Student: The target is a bacterial phage P1-related protein, possibly a single domain of it: MSLPGWLPPLEELKAYGGDFSRYLEAIYQIFCTDFVESKLEFAGKRLALKRHPVIQGKEATFWHMISEGDDEAERLPDLRRSERIRWPKPIIENAADSALKVWREPKGSGHRLLIWFAEAQYLVVLDERKDYILPWTAYPVEREHQQRKLEKRWEQYSEGN

The starting design is a 63-residue minibinder: MLTPKQIQNLAFQEYQELYDIYRDRKGGRYGGDFSSDAAADVARLKAQLRILKRIHDLAQKLQ

This is the structural model for those sequences.
């Protein structure tokens, strides 16, 4: 609907003839450009990557971005996450845009930074460390009750509540 | 006769379709859908997805 001009289009498997092997390499190159070869910052801290475990020559952060599951060795690729691989970087870079809701919440002994893009039904999750930030995961949130929970968390943890 | 490439692509096509079902079932959008039957159904779908992914990967290796 009213998506900002900085949000890139989806990277769809059908553009690769349904060939997941070609697709996987292509979205990994996008990830490399956006997160490995880039020097991103957020909230005054540099972004780093979770490297291990390395699976098929690719970093753990990459697998977190395109797949679901808690088991690093047995993650299942999720095409809805995969096709949005171009989204996390510009969302992080444009976090001041009024379309994005940004907040910080406790997680274990540390904190997470969340960027909720309601109009695109998409969440970016960053793990905040003392001197750097790890992009952790990013995924669509399409169910209304889950979206309402995110809005409540933003209100709870936002200084503007 | 199906080639390894054709098998690879068909396996992932089936994976995609099954993944959509799995995502909907895992999401639990039905009221009261947290029964042991629902959890078993999600576990079964996940196992089927892993088998399809392994078939895809095997077919890829045969090329």
């Amino acid at each position: 609907m009213s998506l900002p001009g900085w949000l890139p289009p989806l990277e769809e498997l059908k553009a690769y003839g349904g060939d997941f092997s070609r697709y996987l390499e292509a979205i990994y190159q996008i990830f490399c450009t956006d997160f490995v070869e880039s020097k991103l910052e957020f909230a005054g801290k540099r972004l780093a990557l979770k490297r291990h475990p390395v699976i098929q020559g690719k970093e753990a952060t990459f697998w977190h971005m395109i797949s679901e599951g808690d088991d690093e060795a047995e993650r299942l690729p999720d095409l809805r996450r995969s096709e949005r691989i171009r989204w996390p970087k510009p969302i992080i870079e444009n976090a001041a845009d009024s379309a994005l809701k940004v907040w910080r919440e406790p997680k274990g002994s540390g904190h997470r930074l969340l960027i909720w893009f309601a109009e695109a039904q998409y969440l970016v999750v960053l793990d905040e460390r003392k001197d750097y930030i790890l992009p952790w995961t990013a995924y669509p949130v399409e169910r209304e009750h889950q979206q309402r929970k995110l809005e409540k968390r933003w209100e709870q943890y936002s200084e503007g509540n | 006769m199906l080639t390894p490439k054709q098998i690879q692509n068909l396996a992932f096509q089936e994976y995609q379709e099954l993944y959509d079902i799995y995502r909907d079932r895992k999401g639990g959008r039905y009221g009261g859908d947290f029964s042991s039957d629902a959890a078993a159904d999600v576990a079964r779908l996940k196992a089927q997805l892993r088998i399809l992914k392994r078939i895809h990967d095997l077919a890829q290796k045969l090329q």

Where do they meet?

Tutor: Every structure and outcome here is computed, and none has been checked by experiment. On the binder's first helix, Phe12 sits against a hydrophobic patch of target Leu13, Phe20 and Leu79. Binder Tyr15 and Tyr19 lie along the target loop running from Leu76 to Asp78, which the second helix also reaches through Leu49 and Lys53. The surroundings are largely acidic: binder Lys5, Arg23, Lys26 and Arg50 form salt bridges with target Asp19, Asp78, Glu68 and Glu74, respectively.

Student: Each trial is compared with the parent, the best design so far. What does Tyr19His + Tyr22His do?

Tutor: Tyr19 hydrogen-bonds to target Glu68 and rests on target Asp78, while Tyr22 only grazes that glutamate. Predicted affinity falls sharply. The variant has no reliable docked position, so its contacts are unknown. The smaller, more polar rings may cover this surface poorly.

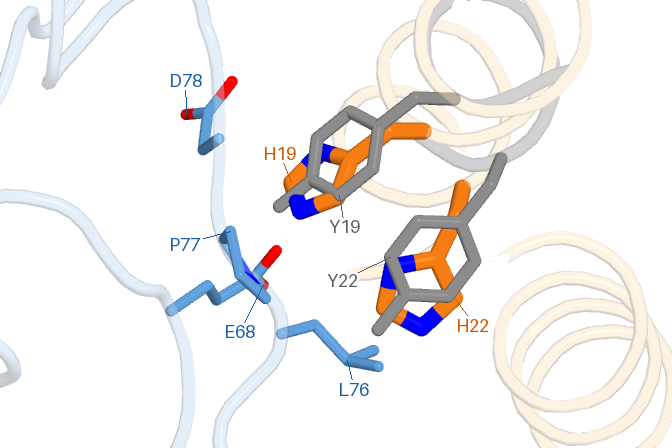
Tyr19His + Tyr22His near target Glu68 and Asp78, with old side chains gray, new ones orange and target residues blue. Each close-up shows one of several predicted models, with close polar atoms joined by dashes; the text counts only contacts that most of the models share.

Student: What about Tyr15Trp + Arg23Glu?

Tutor: Tyr15 lies against target Leu76 and Pro77 and hydrogen-bonds to the proline's backbone. Arg23 pairs with target Asp78 and leans on target Arg80. The combination is predicted to be strongly deleterious, and no trustworthy complex emerges. Tryptophan lacks the hydroxyl and glutamate could repel the aspartate, so either might be responsible.

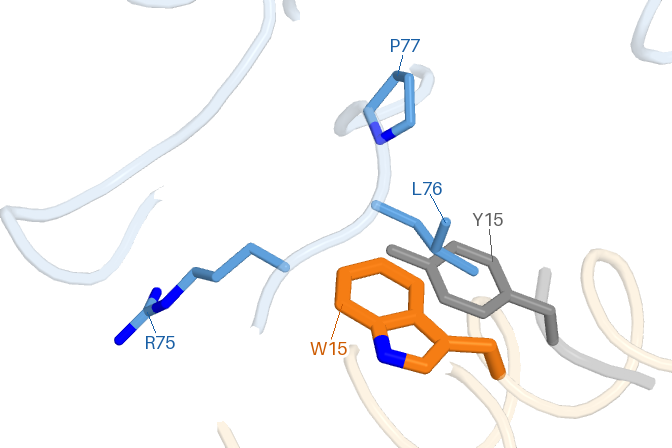
Tyr15Trp beside target Arg75, Leu76 and Pro77.

Student: And Gln8Glu + Gly28Asp?

Tutor: Gln8 hydrogen-bonds to target Ser21, and Gly28, far along the same helix, has no stable partner. Predicted affinity rises, and both substitutions enter the parent. Glu8 keeps the hydrogen bond but sits near the like charge of target Asp19, Asp28 finds no lasting contact, and binder His56 loosens from target Phe20. These contacts do not explain the gain.

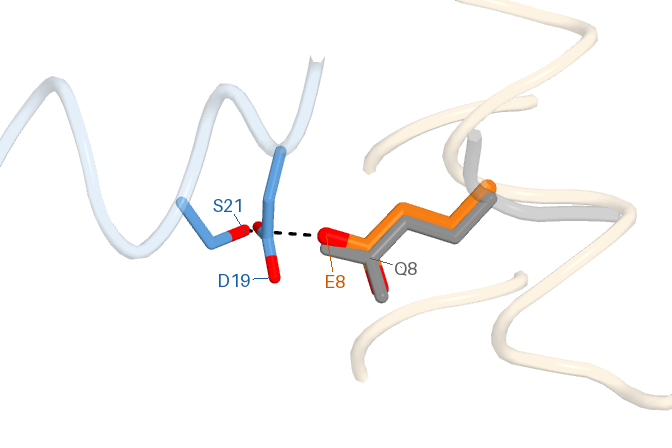
Gln8Glu with target Asp19 and Ser21.

Student: How does Tyr30Arg + Arg50Glu fare?

Tutor: Tyr30 brushes target His145 and Gln146. Arg50, on the second helix, holds target Glu74 through packing, a salt bridge and a hydrogen bond to its backbone. The variant is inferior by the score. Arg30 hardly reaches the histidine, Glu50 disengages, and the binder shifts, taking its Phe12 off target Leu79. Placing an acid opposite an acid is a plausible cause.

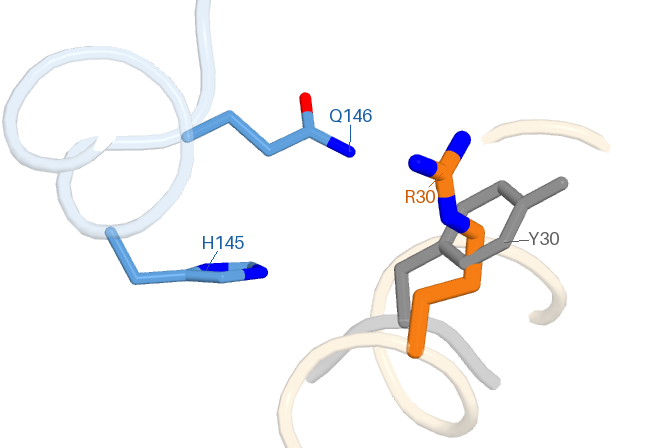
Tyr30Arg near target His145 and Gln146.

Student: What happens with Lys5Arg + Phe12Val?

Tutor: Lys5 pairs with target Asp19, and Phe12 spans the hydrophobic patch. Predicted affinity drops steeply. In a shifted pose, Arg5 merely skims target Gly17, and Val12 reaches only target Leu13. Valine is probably too short for the patch, but the salt bridge disappears too, even though the charge is conserved.

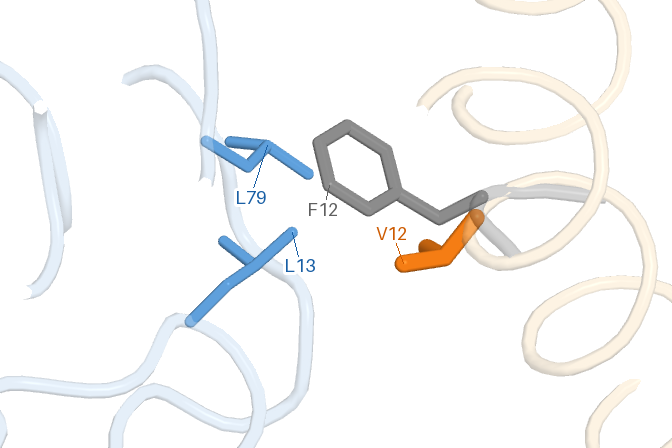
Phe12Val with target Leu13 and Leu79, the old binder superimposed on the new pose.

Student: And Phe12Ile + Arg54Met?

Tutor: Phe12 covers that same patch, while Arg54 on the second helix has only glancing contact with target Glu74. This design is far inferior by the score. Ile12 still touches target Leu13, Phe20 and Leu79, and Met54 has no steady partner. Binder Asp20 gains a salt bridge to target Arg80, but binder Glu8, Tyr19 and Tyr22 lose hydrogen bonds. A branched side chain may seat the helix differently from a flat ring, even among the same neighbors.

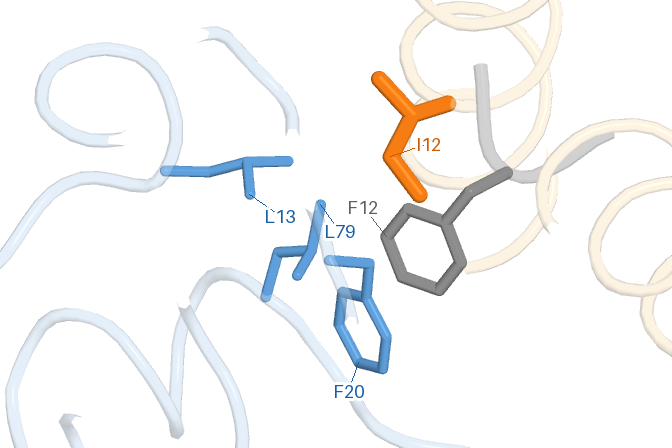
Phe12Ile among target Leu13, Phe20 and Leu79.

Student: What of Phe12Ile + Tyr19Leu?

Tutor: In this parent, Phe12 occupies the patch, and Tyr19 both rests on and hydrogen-bonds to target Asp78. There is a large fall in predicted affinity. Ile12 retains only target Leu13, Leu19 contacts target Glu68, Leu76 and Asp78, and binder Lys5 loses its salt bridge. Hydrophobicity alone seems unable to replace this pair of rings.

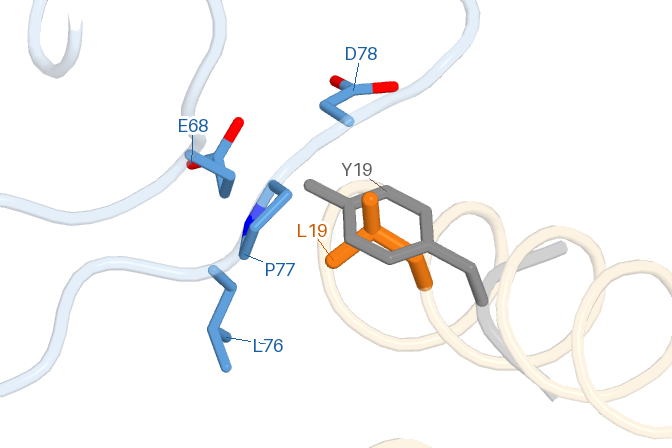
Tyr19Leu beside target Glu68, Leu76 and Asp78.

Student: How about Gly27Gln + Tyr30Leu?

Tutor: Both lie at the fringe, Gly27 just reaching target Arg143 and His145, and Tyr30 target His145 and Gln146. The pair is predicted to be neutral, so the parent stays. Gln27 now rests against target Arg143 and hydrogen-bonds to target Gln146, which Leu30 grazes. Polar contacts at an edge may only repay the cost of displacing water.

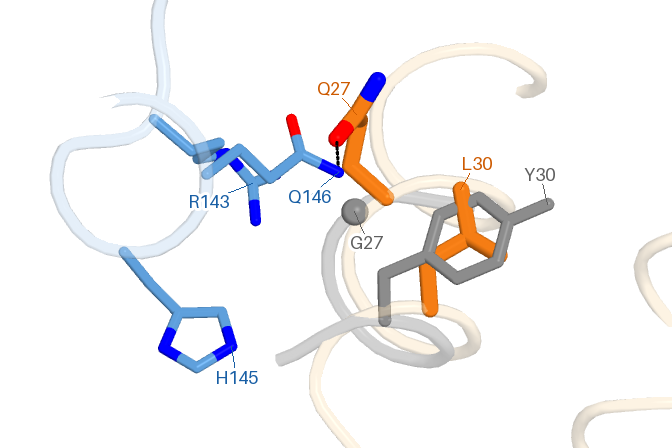
Gly27Gln + Tyr30Leu with target Arg143, His145 and Gln146.

Student: And Tyr30Arg + Gln60Lys?

Tutor: Tyr30 has those same faint contacts, and Gln60 on the second helix hydrogen-bonds to target Ser21. Predicted affinity is essentially unchanged, and neither substitution is kept. The backbone of Arg30 hydrogen-bonds to target His145, while Lys60 simply rests on the serine. Since Arg30 is tolerated here, Arg50Glu looks the likelier problem in the earlier pairing.

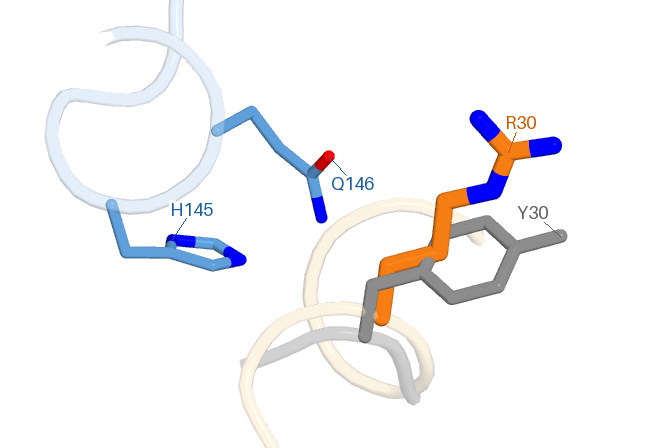
Tyr30Arg alongside target His145 and Gln146.

Student: What does Lys5Asn + Leu49Asp do?

Tutor: Lys5 bridges to target Asp19, and Leu49 lies against target Leu76. The change is predicted to be severely deleterious, and the binder cannot be placed with confidence. Asparagine cannot form the salt bridge, and aspartate would press a charge against a nonpolar side chain. Both could contribute.

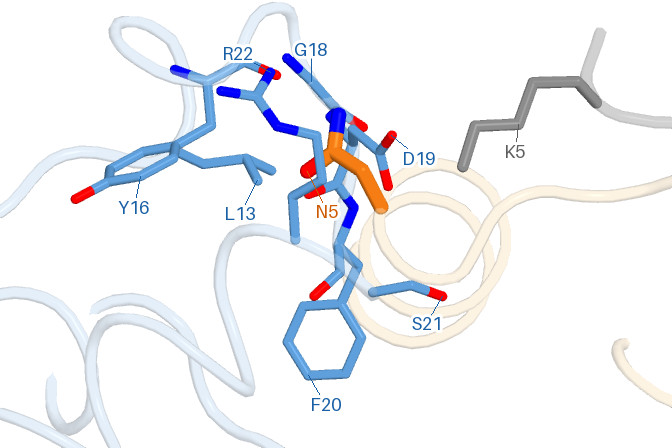
Lys5Asn near target Asp19, Phe20 and Ser21, the variant superimposed on the parent's pose.

Student: What about Arg23Trp + His56Trp?

Tutor: Arg23 contacts target Asp78 and Arg80, while His56 on the second helix lightly touches target Phe20 and Ser21. Predicted affinity falls. Trp23 stays against the arginine but has no salt bridge, and Trp56 settles on target Phe20 and Pro77. The added packing apparently fails to offset the lost charge pair, though either tryptophan could be costly.

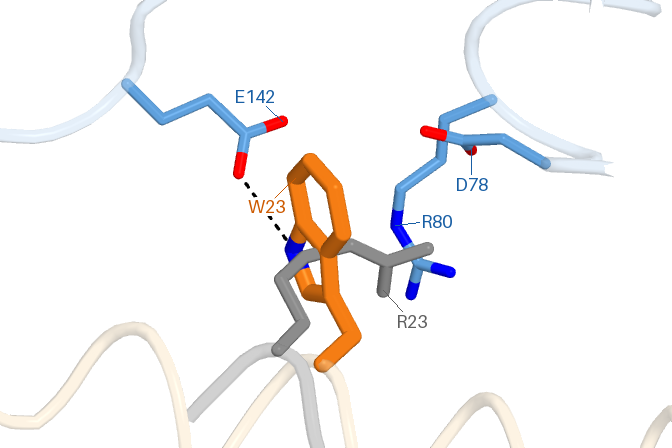
Arg23Trp with target Asp78, Arg80 and Glu142.

Student: And Lys5Glu + Tyr30Met?

Tutor: Lys5 pairs with target Asp19, and Tyr30 skims target His145 and Gln146. By the score, the result is much inferior. Glu5 has no stable contact, while Met30 lies against the glutamine. Position 30 accepts other replacements, so charge reversal beside the aspartate is the more likely cause, although it is not tested alone.

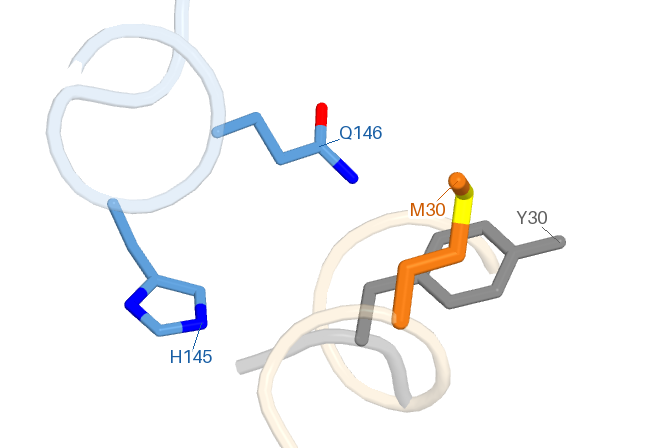
Tyr30Met near target His145 and Gln146.

Student: How does Phe12Ile + Tyr30Gln compare?

Tutor: Phe12 covers the hydrophobic patch, and Tyr30 sits loosely at the edge. Predicted affinity falls a long way. Ile12 touches only target Leu13, Gln30 makes no lasting contact, and binder Lys5, Glu8 and Tyr19 lose polar interactions. This suggests that the ring at position 12 helps align the rest of the helix.

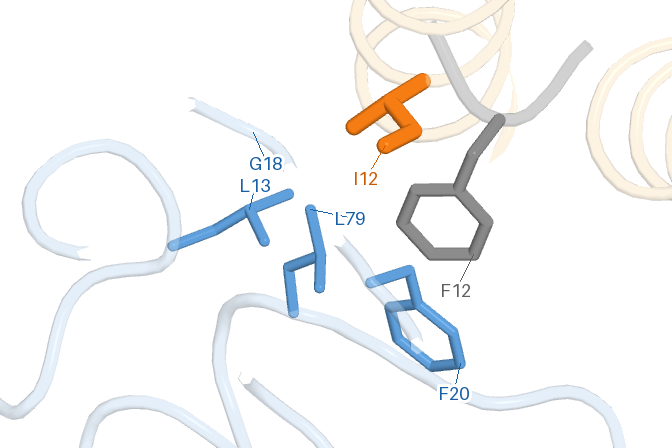
Phe12Ile with target Leu13, Gly18, Phe20 and Leu79.

Student: What happens with Asn9Leu + Tyr19Phe?

Tutor: Asn9 scarcely reaches target Gly18 and Asp19, while Tyr19 rests on target Asp78 and hydrogen-bonds to it. The pair is predicted to be beneficial, and both join the parent. Leu9 packs against target Asp19, and Phe19 stays on target Asp78 without the hydrogen bond, though binder Lys46 leaves target Leu76. The hydroxyl seems dispensable when the benzene ring remains, and leucine may add useful surface, but their contributions cannot be separated.

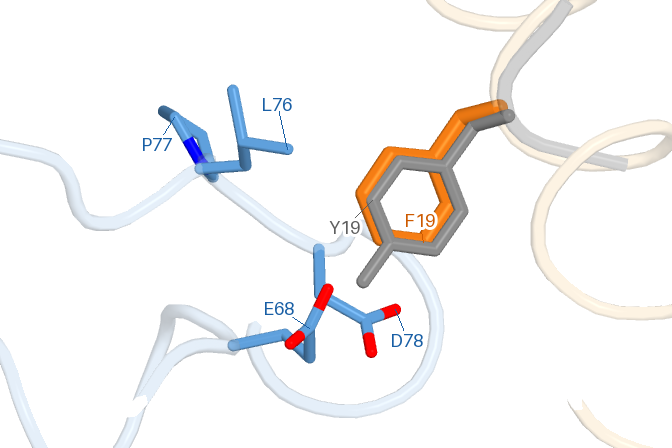
Tyr19Phe beside target Glu68, Leu76, Pro77 and Asp78.

Student: And Phe12Tyr + Leu49Tyr?

Tutor: Both have nonpolar partners, the patch for Phe12 and target Leu76 for Leu49. The variant is predicted to be highly deleterious, with no dependable pose. A hydroxyl may be costly to bury in the patch, or Tyr49 may be too bulky.

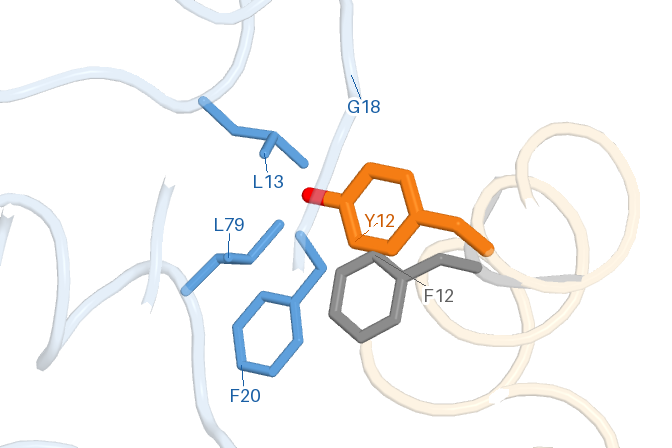
Phe12Tyr near target Leu13, Phe20 and Leu79, the variant superimposed on the parent's pose.

Student: What about Glu8Gln + Leu9Asn?

Tutor: These restore the starting residues. Glu8 hydrogen-bonds to target Ser21 close to target Asp19, on which Leu9 rests. Predicted affinity falls, so the parent stands. Gln8 keeps the hydrogen bond and removes the like-charge pairing, but Asn9 makes only faint contact with target Gly18 and Asp19. Lost leucine packing is a reasonable explanation, though Glu8 may also matter.

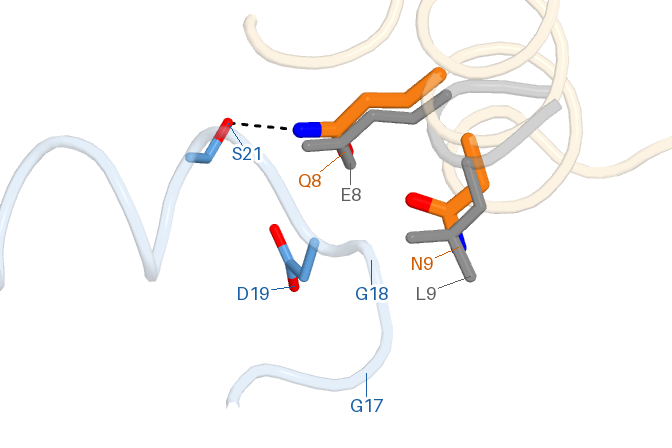
Glu8Gln + Leu9Asn with target Gly18, Asp19 and Ser21.

Student: Which design is best overall?

Tutor: The one carrying Gln8Glu + Asn9Leu + Tyr19Phe + Gly28Asp: MLTPKQIELLAFQEYQELFDIYRDRKGDRYGGDFSSDAAADVARLKAQLRILKRIHDLAQKLQ

It is far superior to the start by the score, and its interface is predicted with confidence. In this model, binder Asp28 forms a salt bridge with target Arg143, and binder His56 lies against target Phe20.

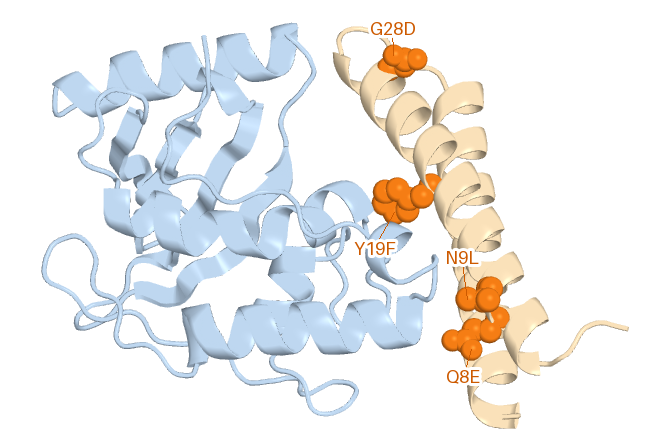
The whole final complex, with the target pale blue, the binder pale orange and side chains that differ from the start as orange spheres.

Student: So what does this target want from a binder?

Tutor: Substitutions come in pairs throughout, so single-position lessons are inferences. The predictions favor phenylalanine at binder position 12, against target Leu13, Phe20 and Leu79. Every variant with valine, isoleucine or tyrosine there fares far worse. Along the target's Leu76 to Asp78 loop, they favor binder Tyr15, a benzene ring at 19 and leucine at 49.

Around that core, they favor binder Lys5, Arg23 and Arg50 facing target Asp19, Asp78 and Glu74, together with binder Glu8 and Leu9 near target Ser21 and Asp19. Binder positions 27, 30 and 60 appear more tolerant, with no gain seen. The predictions argue against removing or reversing those positive charges, putting charge or extra bulk on the nonpolar contacts, and trading the central rings for smaller side chains.